# A nanobody against a teleost GRAM domain-containing protein

An arginine, long and positively charged, stands out at one side of the binding site on this GRAM domain-containing protein from teleost fish. The rest of the site consists mostly of β-strands, with a patch of phenylalanine, leucine and methionine side chains. The binder is a nanobody, and both chains are numbered sequentially rather than by an antibody scheme.

Target sequence: MALNRNHSQNGGVLINNGESVLRECKNVELSFTDFTSKTDLLKGTKKGSVYLTPYRMLFVSTNARDGLGSFMFPYYLMN

Starting nanobody: QVQLVESGGGLVQAGGSLRLSCAASGNLFDLLEWGWYRQTPGSQRELVATILIHKNSDAGNTNYVDSVKGRFTISGDNAKNTVYLQMSSLKPEDTAVYYCNLGEILPRLGGKISYWGQGTQVTVSS

Predicted structure:
């Protein structure tokens, strides 16, 4: 997984060339409750868009003041 | 696109019953947390009930706000991607817009991606 690696300065999602988006949902929320968090970036509820590709889930925040601008979760970690 | 559609709201007299439904479109993750929330004008949304359901599980863990315990029941139907709220012994204080929430659970960090419905009005007259 990756923090803050998948958004542009203008709030767009950054994915590999040729990587397709299979699902896009706007007005979604991202939150974390297992918090032993070493970073405040995961605290609170983030509003943004989610993108599913064949390999990973990506979240991009719509709030420029969020410390977490993007979050990436590869499907390999689902199991 | 995941979209949530609530139904079953309406006008009912105090002491009456309603059953709310919320259906999700699309392919969902294996572990889901469904929730019902309610909101009156000028207030924040408040939790009413949640159910945590694993796909292909017979049972889900439920949680309720104290004010509805014994009167409201949340349940799921995994085959239909649907959650229900059976509301009984309704009081005028239960009058609100009821919102469905669906959380797709990530297996790390307690991560959750949440989707909201557009809401359904419940009005309980005295």
């Amino acid at each position: 997984m990756a923090l803050n690696r998948n958004h542009s300065q203008n709030g767009g999602v950054l994915i590999n060339n040729g990587e397709s988006v299979l699902r896009e949902c706007k007005n979604v929320e991202l939150s974390f409750t297992d918090f032993t968090s070493k970073t405040d970036l995961l605290k609170g509820t983030k509003k943004g868009s989610v993108y599913l590709t064949p390999y990973r889930m990506l979240f991009v925040s719509t709030n420029a003041r969020d410390g977490l601008g993007s979050f990436m979760f590869p499907y390999y970690l689902m199991n | 696109q995941v979209q949530l559609v609530e139904s079953g709201g309406g006008l009912v007299q105090a002491g009456g019953s309603l059953r709310l439904s919320c259906a999700a479109s699309g392919n969902l993750f294996d572990l889901l947390e469904w929730g019902w929330y309610r909101q009156t004008p000028g207030s924040q949304r408040e939790l009413v009930a949640t159910i945590l359901i694993h796909k292909n599980s017979d049972a889900g863990n439920t949680n309720y706000v104290d004010s509805v315990k014994g009167r409201f029941t949340i349940s799921g139907d995994n085959a239909k991607n649907t959650v229900y709220l059976q509301m009984s012994s309704l009081k005028p204080e239960d009058t609100a817009v009821y919102y469905c929430n669906l959380g797709e659970i990530l297996p790390r960090l307690g991560g959750k991606i949440s989707y909201w419905g557009q809401g359904t009005q419940v009005t309980v007259s005295s």

All structures and binding effects described here are computed, and experiments would be needed to confirm them.

In the starting model, the nanobody's CDR3 loop runs alongside a target strand. Its Gly110, Lys112 and Ser114 form backbone hydrogen bonds with the target's Thr33, Ser31 and Glu29, respectively, much as neighboring strands do in a β-sheet. Binder residues Leu106 to Leu109 cover hydrophobic surface nearby, and the binder's Glu104 forms a salt bridge with the arginine, Arg23.

Each variant is made from the best design so far, called the reference, and compared with it. The starting nanobody is the first reference.

## G110S

With G110S, the nanobody is expected to be a weaker binder. Serine keeps the backbone hydrogen bonds that this CDR3 glycine makes with the target's Thr33. The binder's Phe29 and Leu109 even gain contacts, with target Leu52 and Phe73 respectively, so the contacts do not explain the decline. The loop may need a backbone conformation that glycine adopts more easily.

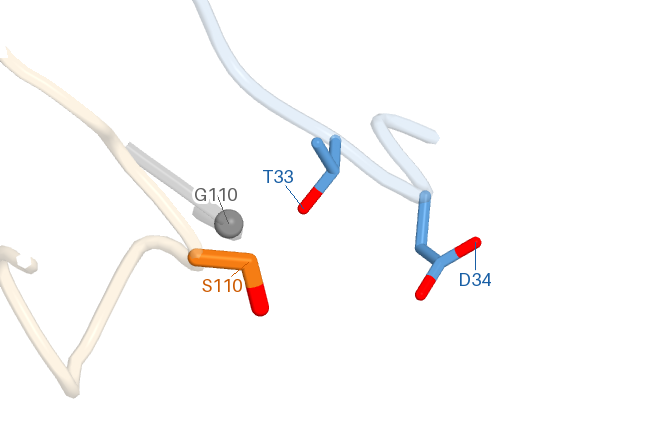
G110S near target Thr33 and Asp34, with the old side chain in gray, the new one in orange and target residues in blue. Here and below, any dashes link polar atoms that lie close in one sampled model; the text counts only contacts that most of the models share.

## E104R and G111D

Combining E104R and G111D in CDR3 gives a variant expected to be a much weaker binder. No reliable complex is predicted, so its contacts cannot be read. In the reference, Glu104 pairs with target Arg23, while Gly111 grazes target Ser31 and Phe32. Arginine would set like charges together, and aspartate would bring a charge near hydrophobic surface. Either could be responsible.

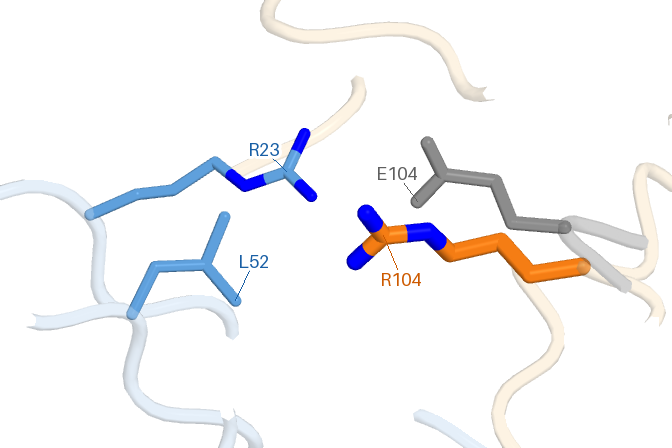
E104R near target Arg23 and Leu52, with the variant superimposed on the reference pose.

## N27Q

The CDR1 mutation N27Q leaves expected binding about the same. The binder's Asn27 hydrogen-bonds through its backbone to target Arg23, whereas the longer glutamine only brushes that residue. This bond apparently contributes little, and the reference keeps asparagine.

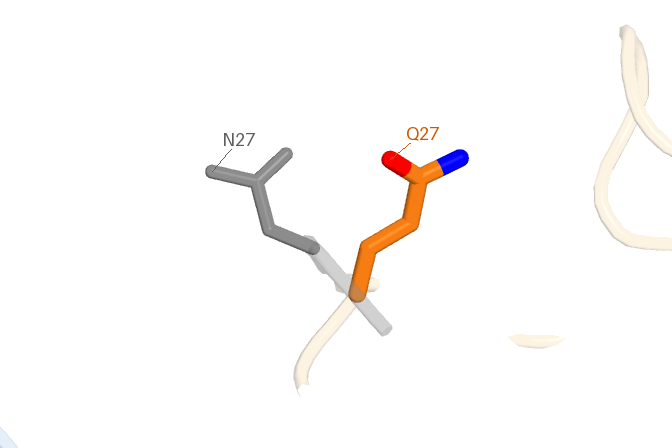
N27Q, with no target residue close enough to be drawn.

## S114W

S114W is expected to make the nanobody a far weaker binder. Tryptophan preserves the backbone bond from this CDR3 position to target Glu29, rests against that residue and adds a hydrogen bond to target Ser31. These gains do not account for the result. A bulky ring may be hard to accommodate beside the paired strands, even when it finds new partners.

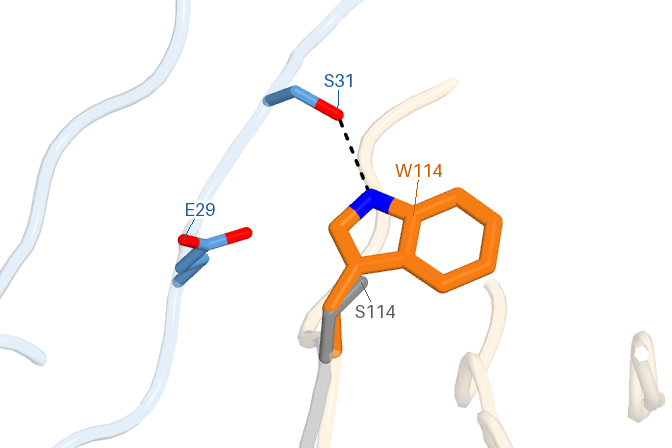
S114W beside target Glu29 and Ser31.

## N27Y and G110L

A much weaker binder is also expected when N27Y in CDR1 accompanies G110L in CDR3. The prediction yields no dependable arrangement of the two proteins. Both original residues use their backbones to bond to the target, Asn27 with Arg23 and Gly110 with Thr33. A need for glycine at position 110 would fit both this result and G110S, but the tyrosine may also contribute.

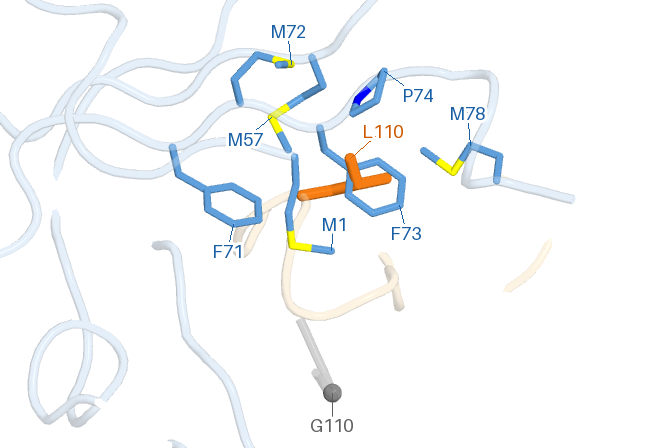
G110L with the variant overlaid on the reference pose, among target residues including Met57, Phe71, Phe73 and Met78.

## L106F

L106F is expected to bind about as well as the reference. In CDR3, Leu106 touches target Met57 and Phe73, and the larger phenylalanine also reaches Leu30, Phe32, Phe71 and Met78. Elsewhere, binder Phe29 meets target Leu52, and binder Tyr115 gains a hydrogen bond to Arg23. Why this broader interface brings no predicted benefit is unclear. Leucine stays.

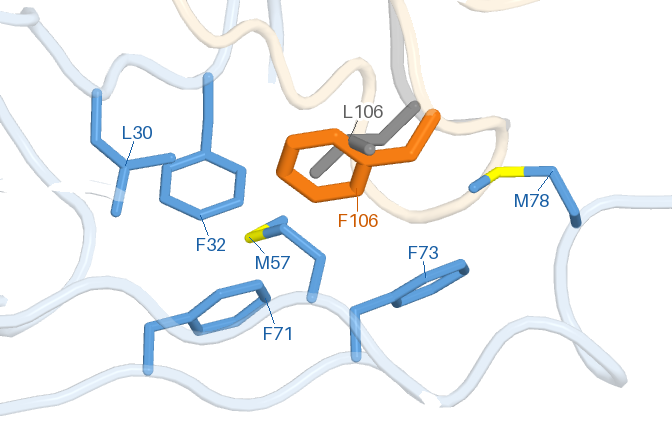
L106F among target Leu30, Phe32, Met57, Phe71, Phe73 and Met78.

## H54R and S114A

The variant carrying H54R and S114A is expected to be a stronger binder. Position 54, in CDR2, has no consistent contact with the target as either histidine or arginine. Alanine at 114 retains the backbone bond to target Glu29, and binder Leu106 picks up a contact with target Phe71. These small differences offer no clear explanation, and neither mutation can be credited alone. Both are carried into the new reference.

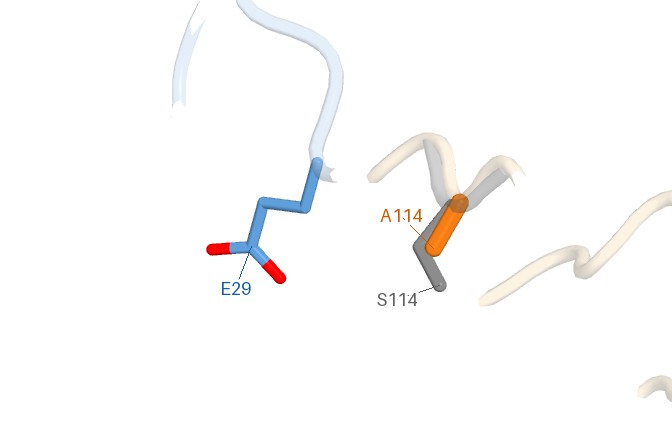
S114A next to target Glu29.

## F29V

Introducing F29V in CDR1 gives what is expected to be a far weaker binder. The binder's Phe29 lies against target Met78, but valine finds no lasting partner, and the nanobody shifts. Binder Val2 loses target Cys25, Asn27 loses its bond to Arg23, and Leu106 leaves Met57. New contacts, from binder Arg108 to target Asn79 and from Leu109 to Phe71 and Phe73, evidently do not compensate. Valine may be too small to support this pose.

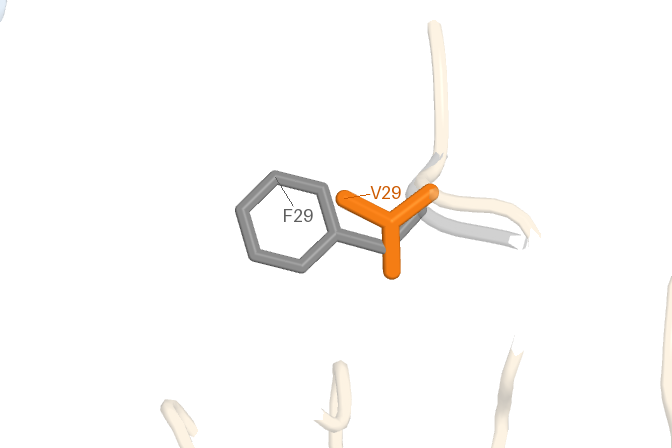
F29V with the earlier binder superimposed on the new pose, and no target residue near enough to be drawn.

## G111V

G111V produces an expected stronger binder. Where glycine only skims target Ser31 and Phe32, valine nestles against Leu30, Phe32 and Met57. Its branched, nonpolar side chain probably fills space that glycine leaves open on this hydrophobic surface.

The pose shifts as well. Binder Phe29 moves from target Met78 to Arg23, Gln1 gains Lys26, and Arg108 gains Met78, while binder Val2 and Leu106 lose Cys25 and Met57, respectively. This variant becomes the reference.

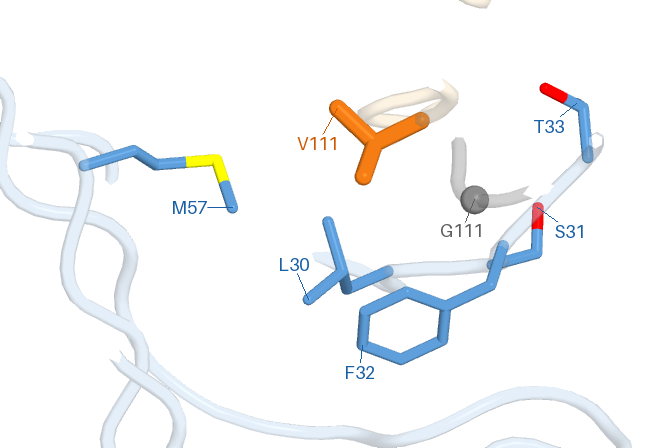
G111V with target residues Leu30 through Thr33 and Met57.

## K112R

Neither a stronger nor a weaker binder is expected from K112R. Lysine and arginine are both long and positively charged, and both make the same backbone bond from CDR3 to target Ser31. That bond does not involve the side chain, which probably explains the tolerance. The reference retains lysine.

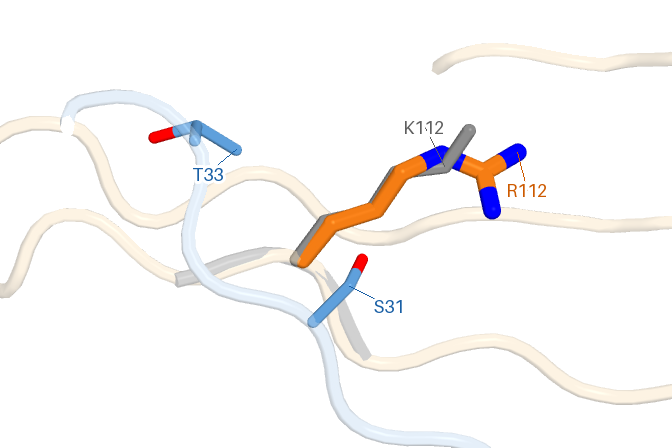
K112R near target Ser31 and Thr33.

## R108L and A114S

Together, R108L and A114S make little difference to expected binding. Leucine at CDR3 position 108 touches target Met78 just as arginine does, and serine at 114 maintains the backbone bond to target Glu29. The arginine's charge seems dispensable, although opposing effects of the two mutations could cancel. Neither is kept.

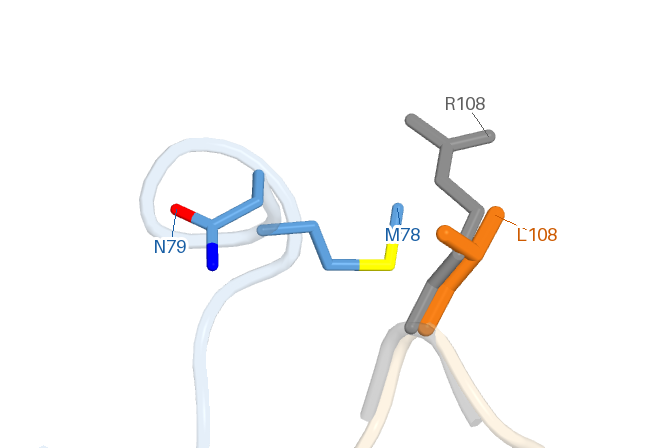
R108L beside target Met78 and Asn79.

## L109Y

The L109Y variant is expected to be a much weaker binder. In the reference, Leu109 of CDR3 sits among target Met57, Phe73, Tyr75 and Met78. Tyrosine loses the contact with Phe73 while keeping the others. Its rigid ring and polar hydroxyl may suit this largely nonpolar hollow less well than leucine's compact shape.

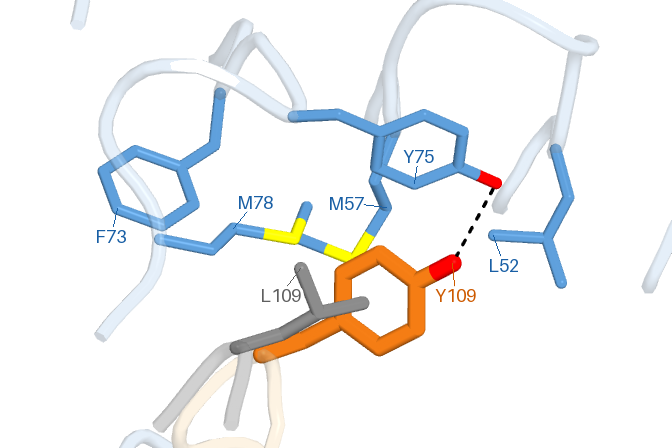
L109Y among target Leu52, Met57, Phe73, Tyr75 and Met78.

## R108N

Expected binding is essentially unchanged by R108N. Asparagine is shorter than arginine and uncharged, yet it still touches target Met78. Together with the leucine variant, this suggests that the contact depends little on side-chain polarity. Arginine remains in the reference.

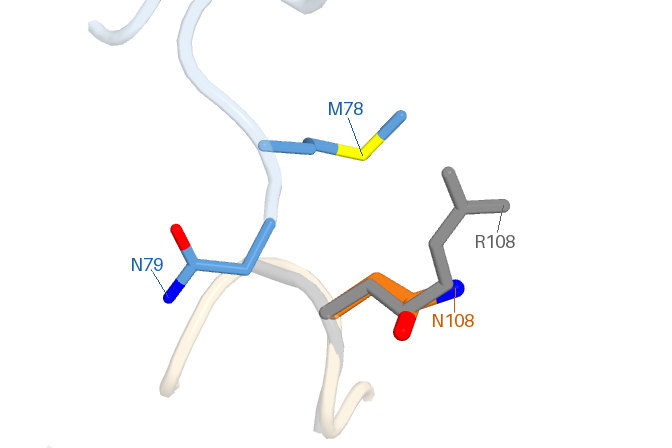
R108N beside target Met78 and Asn79.

## A114S

On its own, A114S is expected to be on a par with the reference, which keeps alanine. Both small residues make the backbone bond to target Glu29. This hints that H54R may have mattered in the earlier paired gain, but G111V has since shifted the pose, so the question stays open.

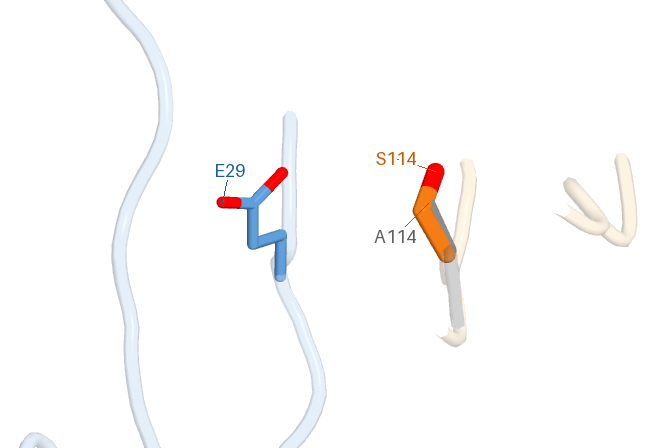
A114S next to target Glu29.

## F29I

With F29I, the nanobody is expected to bind about as strongly as before. The binder's Phe29 now lies against target Arg23 and Leu52. Isoleucine makes only glancing contact with Arg23, and binder Tyr115 loses its hydrogen bond to that residue. The contrast with F29V could reflect isoleucine's greater size or the different reference pose. Phenylalanine is retained.

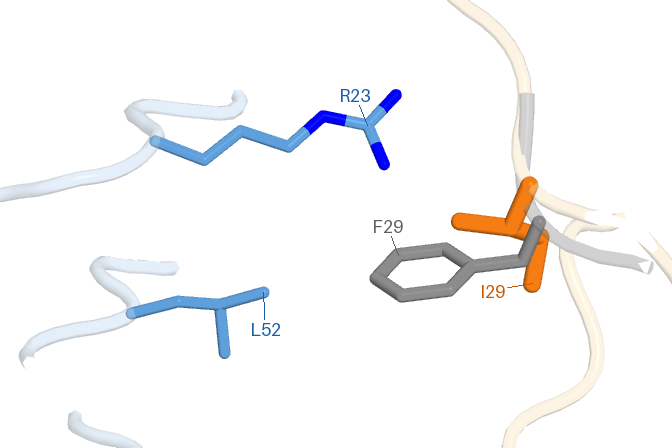
F29I near target Arg23 and Leu52.

## R108H and L109F

Pairing R108H with L109F is expected to yield a weaker binder. Histidine still touches target Met78, and phenylalanine keeps leucine's partners, Met57, Phe73, Tyr75 and Met78, so the contacts leave the decline unexplained. A poor fit for rings at position 109 would agree with L109Y, although the histidine cannot be ruled out.

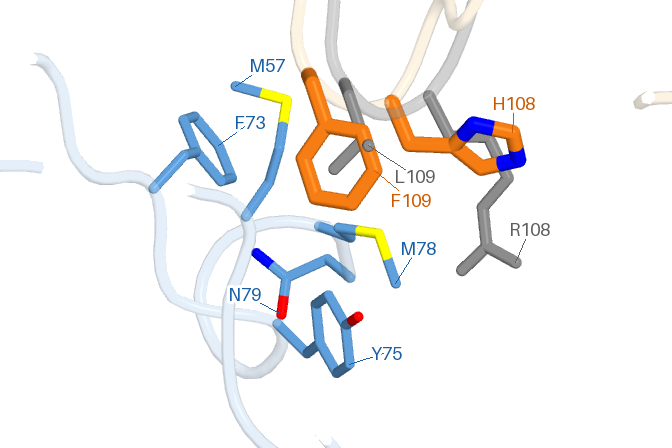
L109F and R108H with target Met57, Phe73, Tyr75, Met78 and Asn79.

## E104K and V111I

For E104K with V111I, the expectation is a far weaker binder. Lysine loses the salt bridge to target Arg23 and finds no steady replacement. Isoleucine keeps target Leu30 and Phe32 but trades Met57 for Phe73. Binder Gln1 lets go of target Lys26, Phe29 moves from Arg23 to Met78, and Leu106 gains Phe73 and Met78. Charge reversal is a plausible cause, as with E104R, but neither reversal is examined alone.

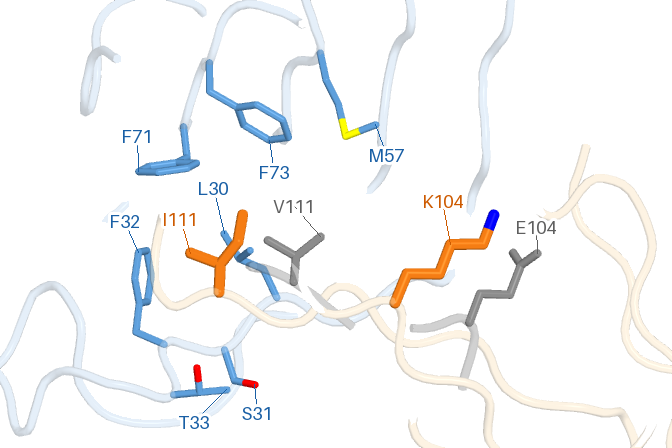
V111I and E104K, with target residues including Leu30, Phe32, Met57, Phe71 and Phe73.

## R108Y and Y115W

R108Y and Y115W together are expected to make a weaker binder. Tyrosine at 108 maintains contact with target Met78. At the end of CDR3, tryptophan at 115 still lies against target Cys25 and Val28, but the hydrogen bond to Arg23 gives way to one with the backbone of Lys26. Binder Gln1 loses target Cys25, and Leu109 loses Met57 and Phe73. Since the F29I variant tolerates losing the same Arg23 bond, disturbed packing may matter more, and either mutation could cause it.

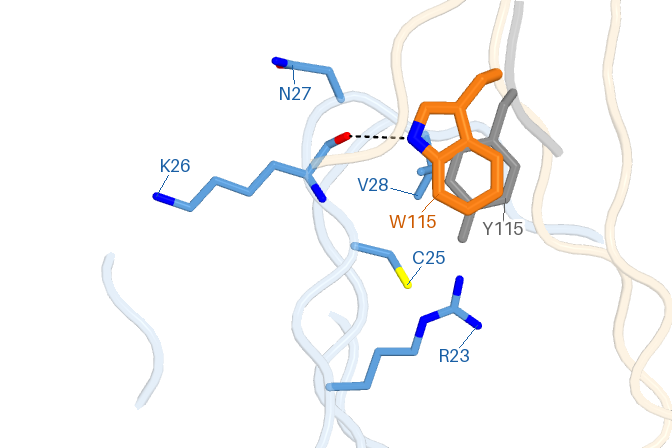
Y115W beside target Arg23 and the stretch from Cys25 to Val28.

## The resulting design

The best design carries H54R, G111V and S114A. It is expected to be a much stronger binder than the starting nanobody, and its interface is predicted with confidence.

Final nanobody: QVQLVESGGGLVQAGGSLRLSCAASGNLFDLLEWGWYRQTPGSQRELVATILIRKNSDAGNTNYVDSVKGRFTISGDNAKNTVYLQMSSLKPEDTAVYYCNLGEILPRLGVKIAYWGQGTQVTVSS

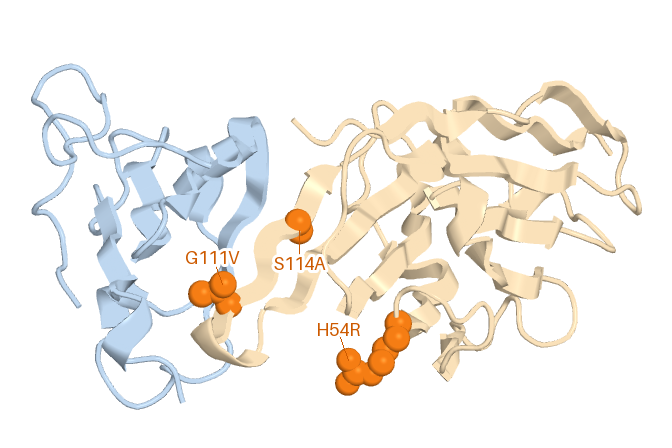
The whole final complex, with the target in pale blue, the binder in pale orange and side chains that differ from the start as orange spheres.

## What the predictions favor against this target

The predictions favor a CDR3 whose backbone pairs with the target strand, with binder positions 110, 112 and 114 bonded to Thr33, Ser31 and Glu29. Glycine is preferred at 110, lysine or arginine serves at 112, and alanine or serine suits 114.

Beside this pairing, the models favor compact hydrophobic side chains. Val111, the only gain traced to a single mutation, covers target Leu30, Phe32 and Met57. Leu109 fits among target Met57, Phe73, Tyr75 and Met78, while Ile113, which is never varied, meets target Val28 and Val50. Binder position 108 accepts arginine, leucine or asparagine against Met78.

Around the target's Arg23, the favored arrangement has an acidic partner at binder position 104, tyrosine at 115 and phenylalanine or isoleucine at 29. In the framework, Gln1 contacts target Cys25 and Lys26, and Trp116 hydrogen-bonds to Glu29, though their contributions are untested.

The predictions argue against replacing the binder's Gly110, placing tyrosine at 109 or tryptophan at 114, and shrinking Phe29 to valine. A positive charge at 104, aspartate at 111 and phenylalanine at 109 are also suspect, although each appears only alongside another mutation. Throughout, the fit of a side chain seems a better guide to predicted binding than the number of target residues it touches.